A protein surface rich in lysine and arginine poses a double problem: a binder has to compensate for the charges it covers while accommodating the long hydrocarbon stems that carry them. The site studied here was such a surface, on an archaeal methylated-DNA-[protein]-cysteine S-methyltransferase DNA binding domain-containing protein, and the binder was an antibody Fv. All structures and outcomes were computed rather than measured, with the effect of each change inferred from a predicted interface.

Target sequence: MKHKTQFERDVLVATYRIPKGKLSTYKRIAMKIGRPKAYRAVANALHKNPLWPIIPCHRVVSSDGSFSGPKKGANARRNSLEKEGIPIIDGKAKITSQTLF

Starting design: VH: QVQLVQSGAEVKKPGASVKVSCKGSGYDFEFHDMHWVRQAPGQRLEWIGEIEVLVGEAYYNQKFKGRVTLTVDISASTAYMELSSLRSEDTAVYYCAREYLDSDPETNSLVWGQGTLVTVSS VL: DVVMTQSPLSLPVTPGEPASISCRSSQSLVDYSGYNSLNWYLQKPGQSPQLLIYGASNRASGVPDRFSGSGSGTDFTLKISRVEAEDVGVYYCMQAVQIPLTFGQGTKVEIK

This is the structural model for those sequences.
Amino acid sequence: MKHKTQFERDVLVATYRIPKGKLSTYKRIAMKIGRPKAYRAVANALHKNPLWPIIPCHRVVSSDGSFSGPKKGANARRNSLEKEGIPIIDGKAKITSQTLF
Amino acid sequence: QVQLVQSGAEVKKPGASVKVSCKGSGYDFEFHDMHWVRQAPGQRLEWIGEIEVLVGEAYYNQKFKGRVTLTVDISASTAYMELSSLRSEDTAVYYCAREYLDSDPETNSLVWGQGTLVTVSS
Amino acid sequence: DVVMTQSPLSLPVTPGEPASISCRSSQSLVDYSGYNSLNWYLQKPGQSPQLLIYGASNRASGVPDRFSGSGSGTDFTLKISRVEAEDVGVYYCMQAVQIPLTFGQGTKVEIK
Repeated sequence: MKHKTQFERDVLVATYRIPKGKLSTYKRIAMKIGRPKAYRAVANALHKNPLWPIIPCHRVVSSDGSFSGPKKGANARRNSLEKEGIPIIDGKAKITSQTLF
Repeated sequence: QVQLVQSGAEVKKPGASVKVSCKGSGYDFEFHDMHWVRQAPGQRLEWIGEIEVLVGEAYYNQKFKGRVTLTVDISASTAYMELSSLRSEDTAVYYCAREYLDSDPETNSLVWGQGTLVTVSS
Repeated sequence: DVVMTQSPLSLPVTPGEPASISCRSSQSLVDYSGYNSLNWYLQKPGQSPQLLIYGASNRASGVPDRFSGSGSGTDFTLKISRVEAEDVGVYYCMQAVQIPLTFGQGTKVEIK
């Protein structure tokens, strides 16, 4: 936390606000923090998140619902999101306009 | 394979409107933003705007503010760009372009349709 | 808006010789991860633009390895190690750091 950049803090704060039962995407987080094309940097910041599950990085997925990053972490995030009520179909989170935050 | 097929060439008079369509196939249409870019003769490629297909939310280049509307019909896998109050300077080839996913290595990159010539003449 | 400046604007080449195209941006294109959101596109005669290079240096699928990209921050280069007849067309750099997306003027490569 001491050595997080302002960008990384903004990503974590925006992610903190995602309610249980909702999800967002790296693209939408980038837009919410005023950096609308910084998708890769958002993903990197979330993969370094030291405060899971308080900062619910498992609620942020790719725009097609896929889970990025190393397999073990991706599987853990998928399982956590499924437990919160988001359907998982063919290994991807189901994104709808009603669940998208 | 990814294909973006645009509607045919249009000839318009100044003051009219044009609506160009772009049908996507070979990918999950709703998950990829659609961009619109134009190229007037002898000019740079010029970004018009983009639409988040799933939610229908559009973002515009301020240069076109008030004259351009981007829409989608997900059930038809088709995006639309409407440009109103046409001027001779709007004569250009108009491209739709699909963005790669935010998690793809090619993120922020575009796959382009074949282009639609819009000619505005009096 | 981020201004993109290419040079040269016209590049006549002899087949088999190298070619080099410069692109300069008015602002840094680097994000926090060190990624340069700089793309190169080729528009062959009568065609739409095709992606050649993404992230300043990564070749897109199907792009021959005679194409290479380099640079970081504000200065970028596309190199063609040995120009072939099918490489003729207009080359564009594009920044994707912010909207509006902006393009260089284009560099017309043609056989002399």

Residues are numbered sequentially along each chain. Binder residues are marked heavy or light, and all others belong to the target. Each design was built from and compared with the best so far, called the reference.

In the starting model, heavy D33, E50, E52 and E99 formed salt bridges across target K27, R28 and K37. Heavy D102 lay against target K27, Y39, S62 and S63, while light Y32 met F7 and R35 and light Y35 met R40.

## Design 1: heavy Y59A and E99N

The heavy Y59A and E99N changes were predicted to hurt binding severely. Heavy Y59 had rested on target M31, and heavy E99 had formed salt bridges with K27 and K37 and a hydrogen bond with Y39. The variant could not be placed reliably on the target. Loss of either the aromatic ring or the negative charge could explain the result.

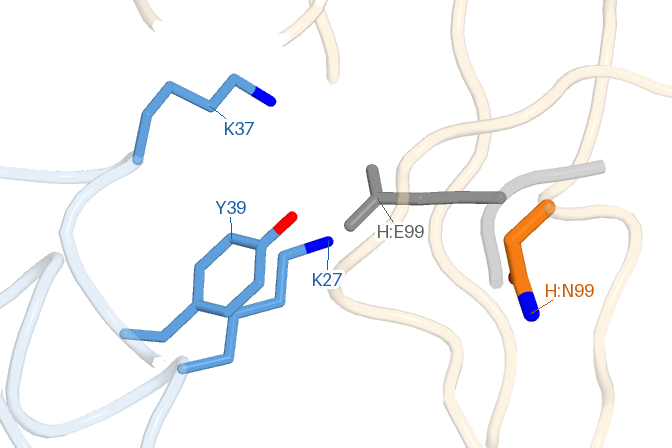
Heavy E99N beside target K27, K37 and Y39, with the old side chain in gray, the new one in orange and target residues in blue. In every panel, a dashed line is a polar contact in that particular model; some don't hold up in repeat predictions, and the text doesn't count them.

## Design 2: heavy G56S and T107L, light A96G and V97F

Heavy G56S and T107L, made with light A96G and V97F in CDR-L3, weakened predicted binding. Heavy G56 had lacked a consistent contact, heavy T107 had grazed target Y39, and both light residues had grazed K37. No dependable complex emerged, and such marginal contacts did not explain the loss.

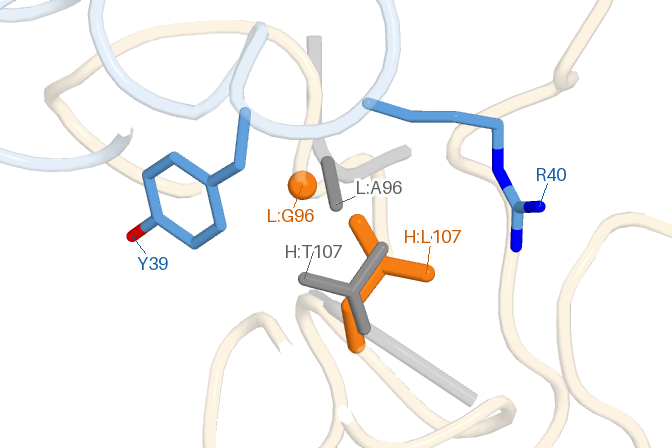
Heavy T107L and light A96G, with target Y39 and R40.

## Design 3: heavy D102N, light L101F

The expected effect of heavy D102N with light L101F was much weaker binding. Heavy D102 had hydrogen-bonded to the backbone of target K27 and S63 and to the S63 side chain, whereas light L101 had only brushed K37. The new binding geometry was uncertain. A carboxylate accepts hydrogen bonds more strongly than a neutral amide, which may have mattered here, although the added phenylalanine could also have contributed.

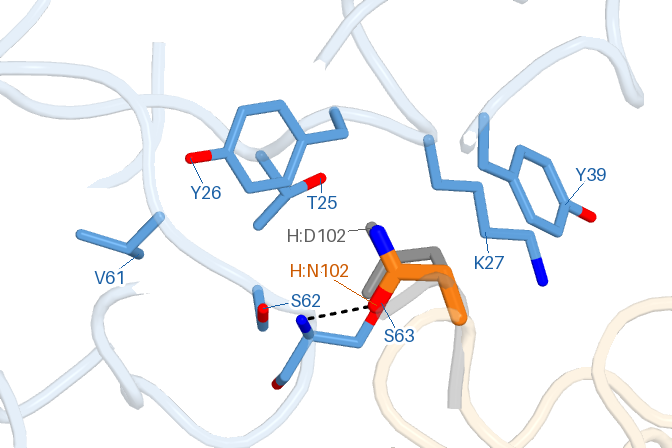
Heavy D102N among target residues including K27, Y39, S62 and S63.

## Design 4: heavy D102A, light Y35P

The heavy D102A and light Y35P changes hurt predicted binding badly. Alanine could not supply the aspartate's hydrogen bonds to target K27 and S63, and proline removed the ring that had lain against R40, perhaps distorting CDR-L1 as well. Again the complex was poorly defined. The result fitted a need for aspartate at heavy 102 without isolating it.

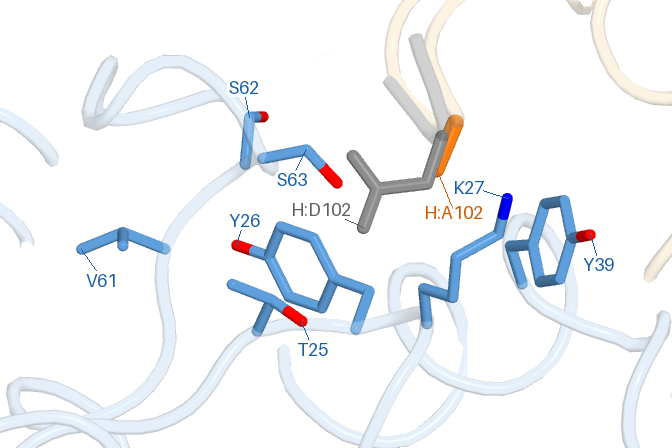
Heavy D102A, with target Y26, K27, Y39, S63 and their neighbours.

## Design 5: heavy Y59R, E99Y and L101H, light D31A

Across the binder's loops, heavy Y59R, E99Y and L101H with light D31A greatly weakened modelled binding. The substitutions replaced the residues packed against target M31, S63 and D64, and removed the acid paired with K27 and K37 and another near R40. No trustworthy arrangement was found. A shift toward positive charge probably suited this basic site poorly.

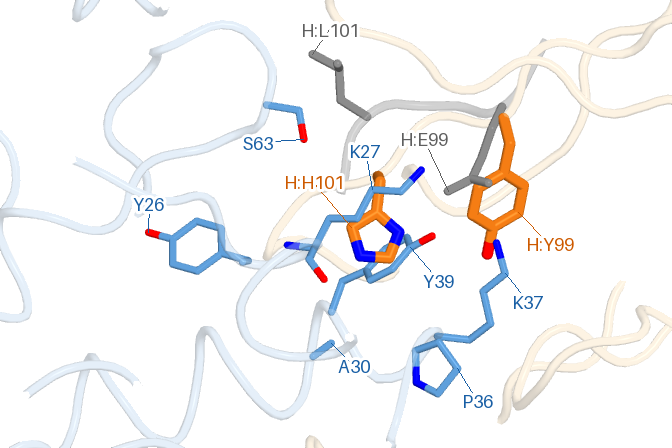
Heavy L101H and E99Y laid onto the earlier design's pose, near target K27, K37, Y39 and S63.

## Design 6: light S33T and V97F

The predicted effect of light S33T and V97F was stronger binding. Light S33 had only skimmed target R40 and N44, but threonine, with its extra methyl group, packed against N44. Light F97 remained peripheral, grazing R35 as well as K37. Light Y32 also gained contact with E8 and A41 and a hydrogen bond to the A41 backbone, suggesting a better-seated CDR-L1. Both substitutions were carried into the new reference.

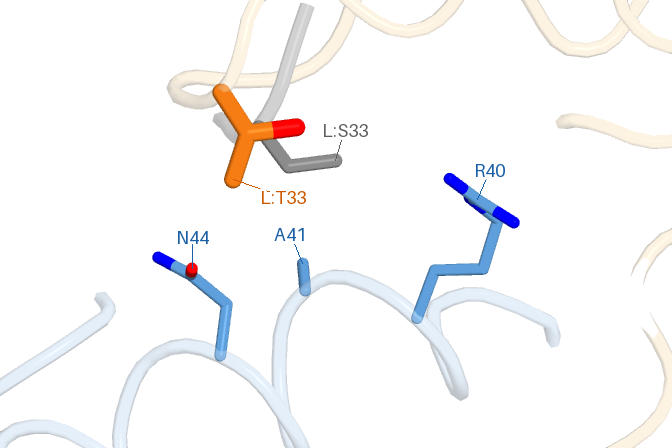
Light S33T beside target R40, A41 and N44.

## Design 7: heavy D33Q, light F97V

The heavy D33Q change, with the reversion light F97V, was computed to hurt binding greatly. Heavy D33 had packed against target K27 and formed a salt bridge with it; glutamine made only glancing contact with K27, M31 and K37. Light V97 no longer reached R35. New hydrogen bonds from CDR-H3 to K27 and Y39 did not compensate. The missing ion pair was a plausible cause, although packing was also lost elsewhere.

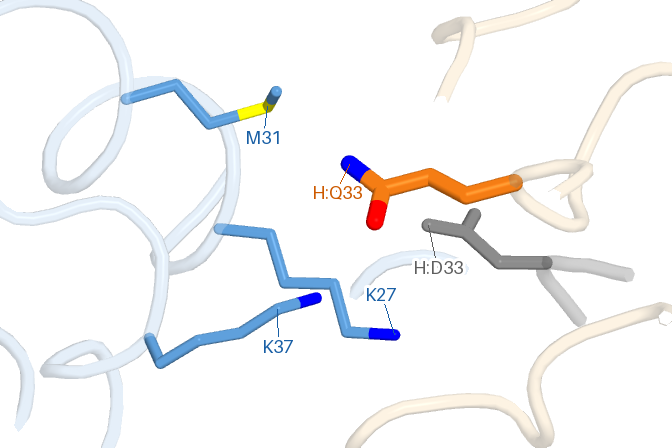
Heavy D33Q, with target K27, M31 and K37.

## Design 8: heavy D28L, E52D and P105S, light D31E

Each in a different loop, heavy D28L, E52D and P105S and light D31E together sharply weakened predicted binding. Heavy E52 had paired with target R28 and light D31 had sat against A41, while the other positions had made little or no contact. The binder's placement became uncertain. Shortening one acid and lengthening another may have spoiled their fit, and removing proline may have loosened CDR-H3.

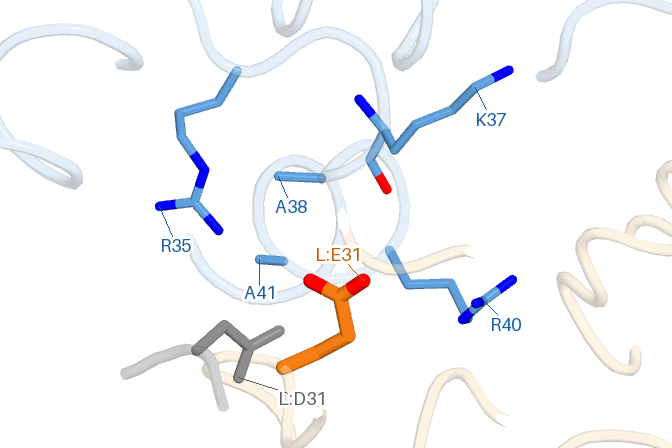
Light D31E near target R35, A38, R40 and A41.

## Design 9: heavy E99D, P105N and T107N, light D31G

Heavy E99D, P105N and T107N with light D31G were expected to make binding far weaker. Heavy E99 had engaged target K37 and Y39, heavy P105 and T107 had skirted R40, and light D31 had contacted A41. No reliable structure resulted. Aspartate kept the charge at heavy 99 but may have lacked the reach, and glycine left light 31 without a side chain.

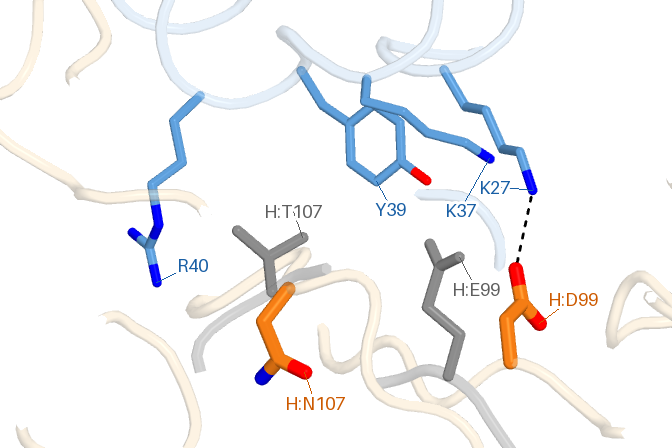
Heavy E99D and T107N, with target K27, K37, Y39 and R40.

## Design 10: heavy D28N, light S37L, Q98H and I99W

The heavy D28N and light S37L, Q98H and I99W changes helped predicted binding. Light W99 lay against target P36 and K37, as isoleucine had, and light L37 came just within reach of K37. Heavy N28 and light H98 made no consistent contact. Light F97 gained packing with R35, heavy N108 hydrogen-bonded to the K37 backbone, and light Y32 reached A45 while losing its bond to A41. Larger nonpolar side chains may have fitted this target loop better. The whole set entered the reference.

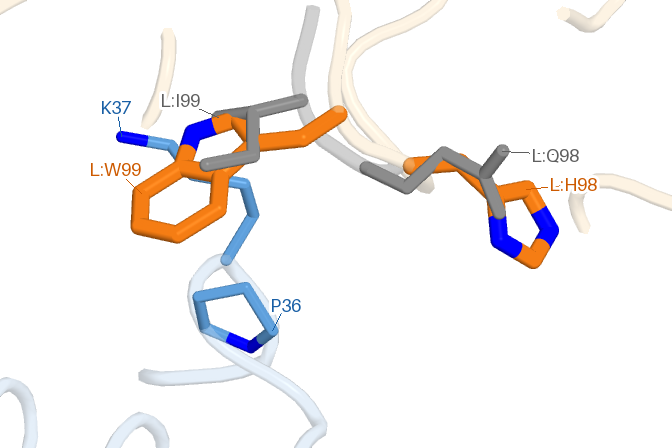
Light I99W and Q98H beside target P36 and K37.

## Design 11: heavy Y100G, L101N and N108D, light L37G

In CDR-H3, heavy Y100G, L101N and N108D, joined by light L37G, greatly weakened computed binding. Heavy 101 shifted from target D64 to S63, heavy 108 lost its hydrogen bond to the K37 backbone and most of its contact with Y39, and light 37 lost touch with K37. Heavy Y100 had no consistent target contact but may have supported the loop's shape.

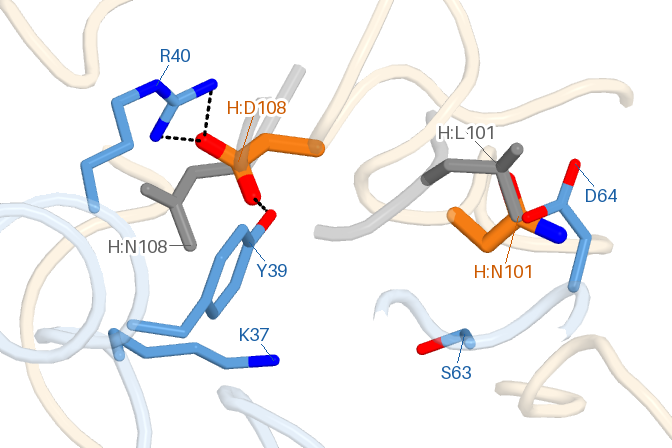
Heavy N108D and L101N, with target K37, Y39, S63 and D64.

## Design 12: heavy F31Y and E99I

The modelled effect of heavy F31Y and E99I was much weaker binding. Heavy F31 had rested against target D64, and tyrosine added only a hydroxyl. Isoleucine could reproduce neither the salt bridge to K37 nor the hydrogen bond to Y39, making it the likelier cause, though the complex was too uncertain to confirm this.

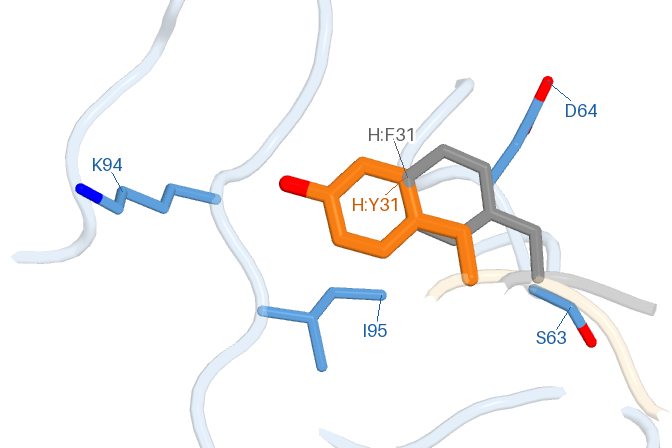
Heavy F31Y near target S63, D64, K94 and I95.

## Design 13: heavy T107G and N108G

The heavy T107G and N108G changes were predicted to help binding. Local contacts did not explain the gain: heavy N108 had hydrogen-bonded to the target K37 backbone and packed against Y39, whereas the glycines made only slight contact. Heavy S103 also lost its bond to S62. In CDR-H2, however, heavy E50, E52 and L54 gained packing with M31, R28 and T96, respectively. A slimmer, more flexible CDR-H3 may have let that loop settle closer. This design became the reference.

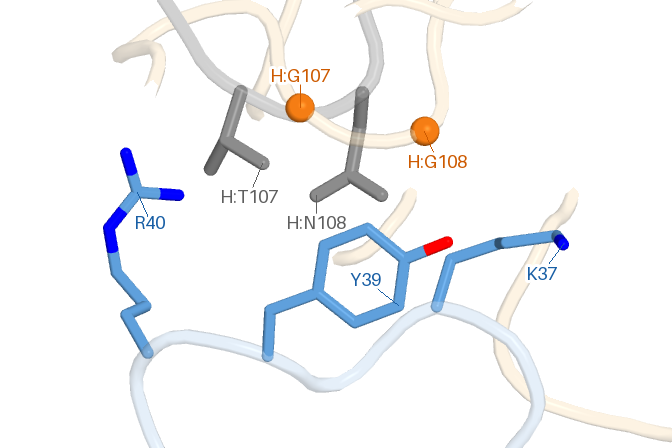
Heavy N108G and T107G, with target K37, Y39 and R40.

## Design 14: heavy F31N and E99F

In CDR-H1 and CDR-H3, heavy F31N and E99F weakened predicted binding. Neither new residue kept a steady contact, so heavy 31 gave up target D64 and heavy 99 gave up K37 and Y39. Heavy H35 gained a hydrogen bond to K37, possibly a partial replacement for the salt bridge.

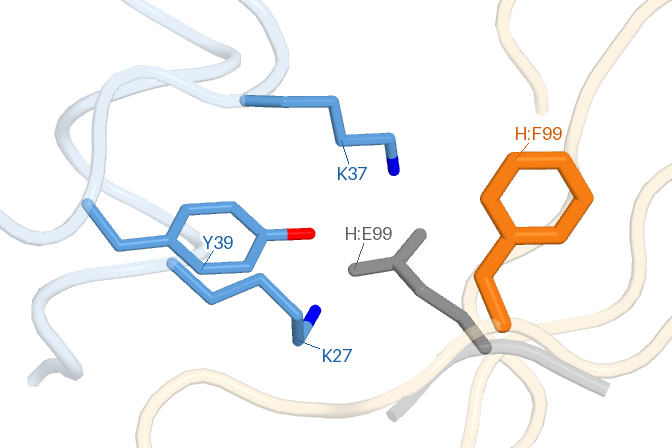
Heavy E99F beside target K27, K37 and Y39.

## Design 15: heavy H35D and E99W, light D31F and F97Q

The expected result of heavy H35D and E99W with light D31F and F97Q was far weaker binding. Heavy W99 packed against target K37 without balancing its charge, and heavy D35 did not take over that role. Light Q97 lost the packing with R35 and A38, and heavy CDR-H2 lost contacts with M31, I95 and T96. Light F31 spread across F7, R35, A38 and A41, but this broader contact apparently could not offset the losses.

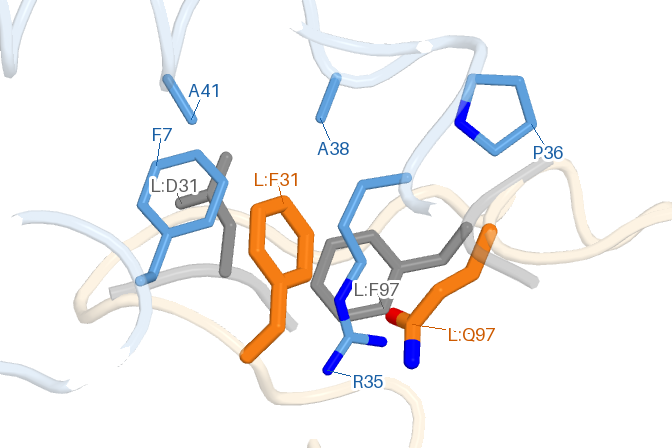
Light D31F and F97Q, with target F7, R35, P36, A38 and A41.

## The resulting interface

Design 13 was the best overall, with predicted binding far stronger than at the start. It carried heavy D28N, T107G and N108G and light S33T, S37L, V97F, Q98H and I99W.

Final design: VH: QVQLVQSGAEVKKPGASVKVSCKGSGYNFEFHDMHWVRQAPGQRLEWIGEIEVLVGEAYYNQKFKGRVTLTVDISASTAYMELSSLRSEDTAVYYCAREYLDSDPEGGSLVWGQGTLVTVSS VL: DVVMTQSPLSLPVTPGEPASISCRSSQSLVDYTGYNLLNWYLQKPGQSPQLLIYGASNRASGVPDRFSGSGSGTDFTLKISRVEAEDVGVYYCMQAFHWPLTFGQGTKVEIK

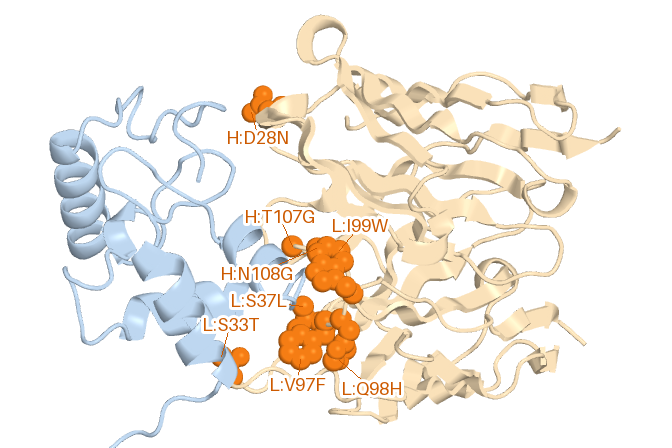
The whole final complex, with the target in pale blue, the binder in pale orange and side chains that differ from the start as orange spheres.

Because substitutions were always combined, preferences at single positions remained inferences. The predictions favored an acidic heavy-chain surface, with heavy D33 paired with target K27, heavy E50 and E99 with K37, and heavy E52 and E57 with R28 and nearby lysines. They also favored aspartate at heavy 102, hydrogen-bonded to the K27 and S63 backbone. Nonpolar and aromatic side chains at heavy 31, 54, 59 and 101 added packing, and glycines suited heavy 107 and 108.

On the light chain, the predictions favored close packing: light Y32 and T33 against the target helix bearing A41 and N44, and bulky light L37, F97 and W99 along the stretch from M31 to A38. They disfavored every design that removed the charge at heavy 33, 99 or 102, even when new contacts appeared elsewhere, as well as those that shortened the glutamate at heavy 52 or 99.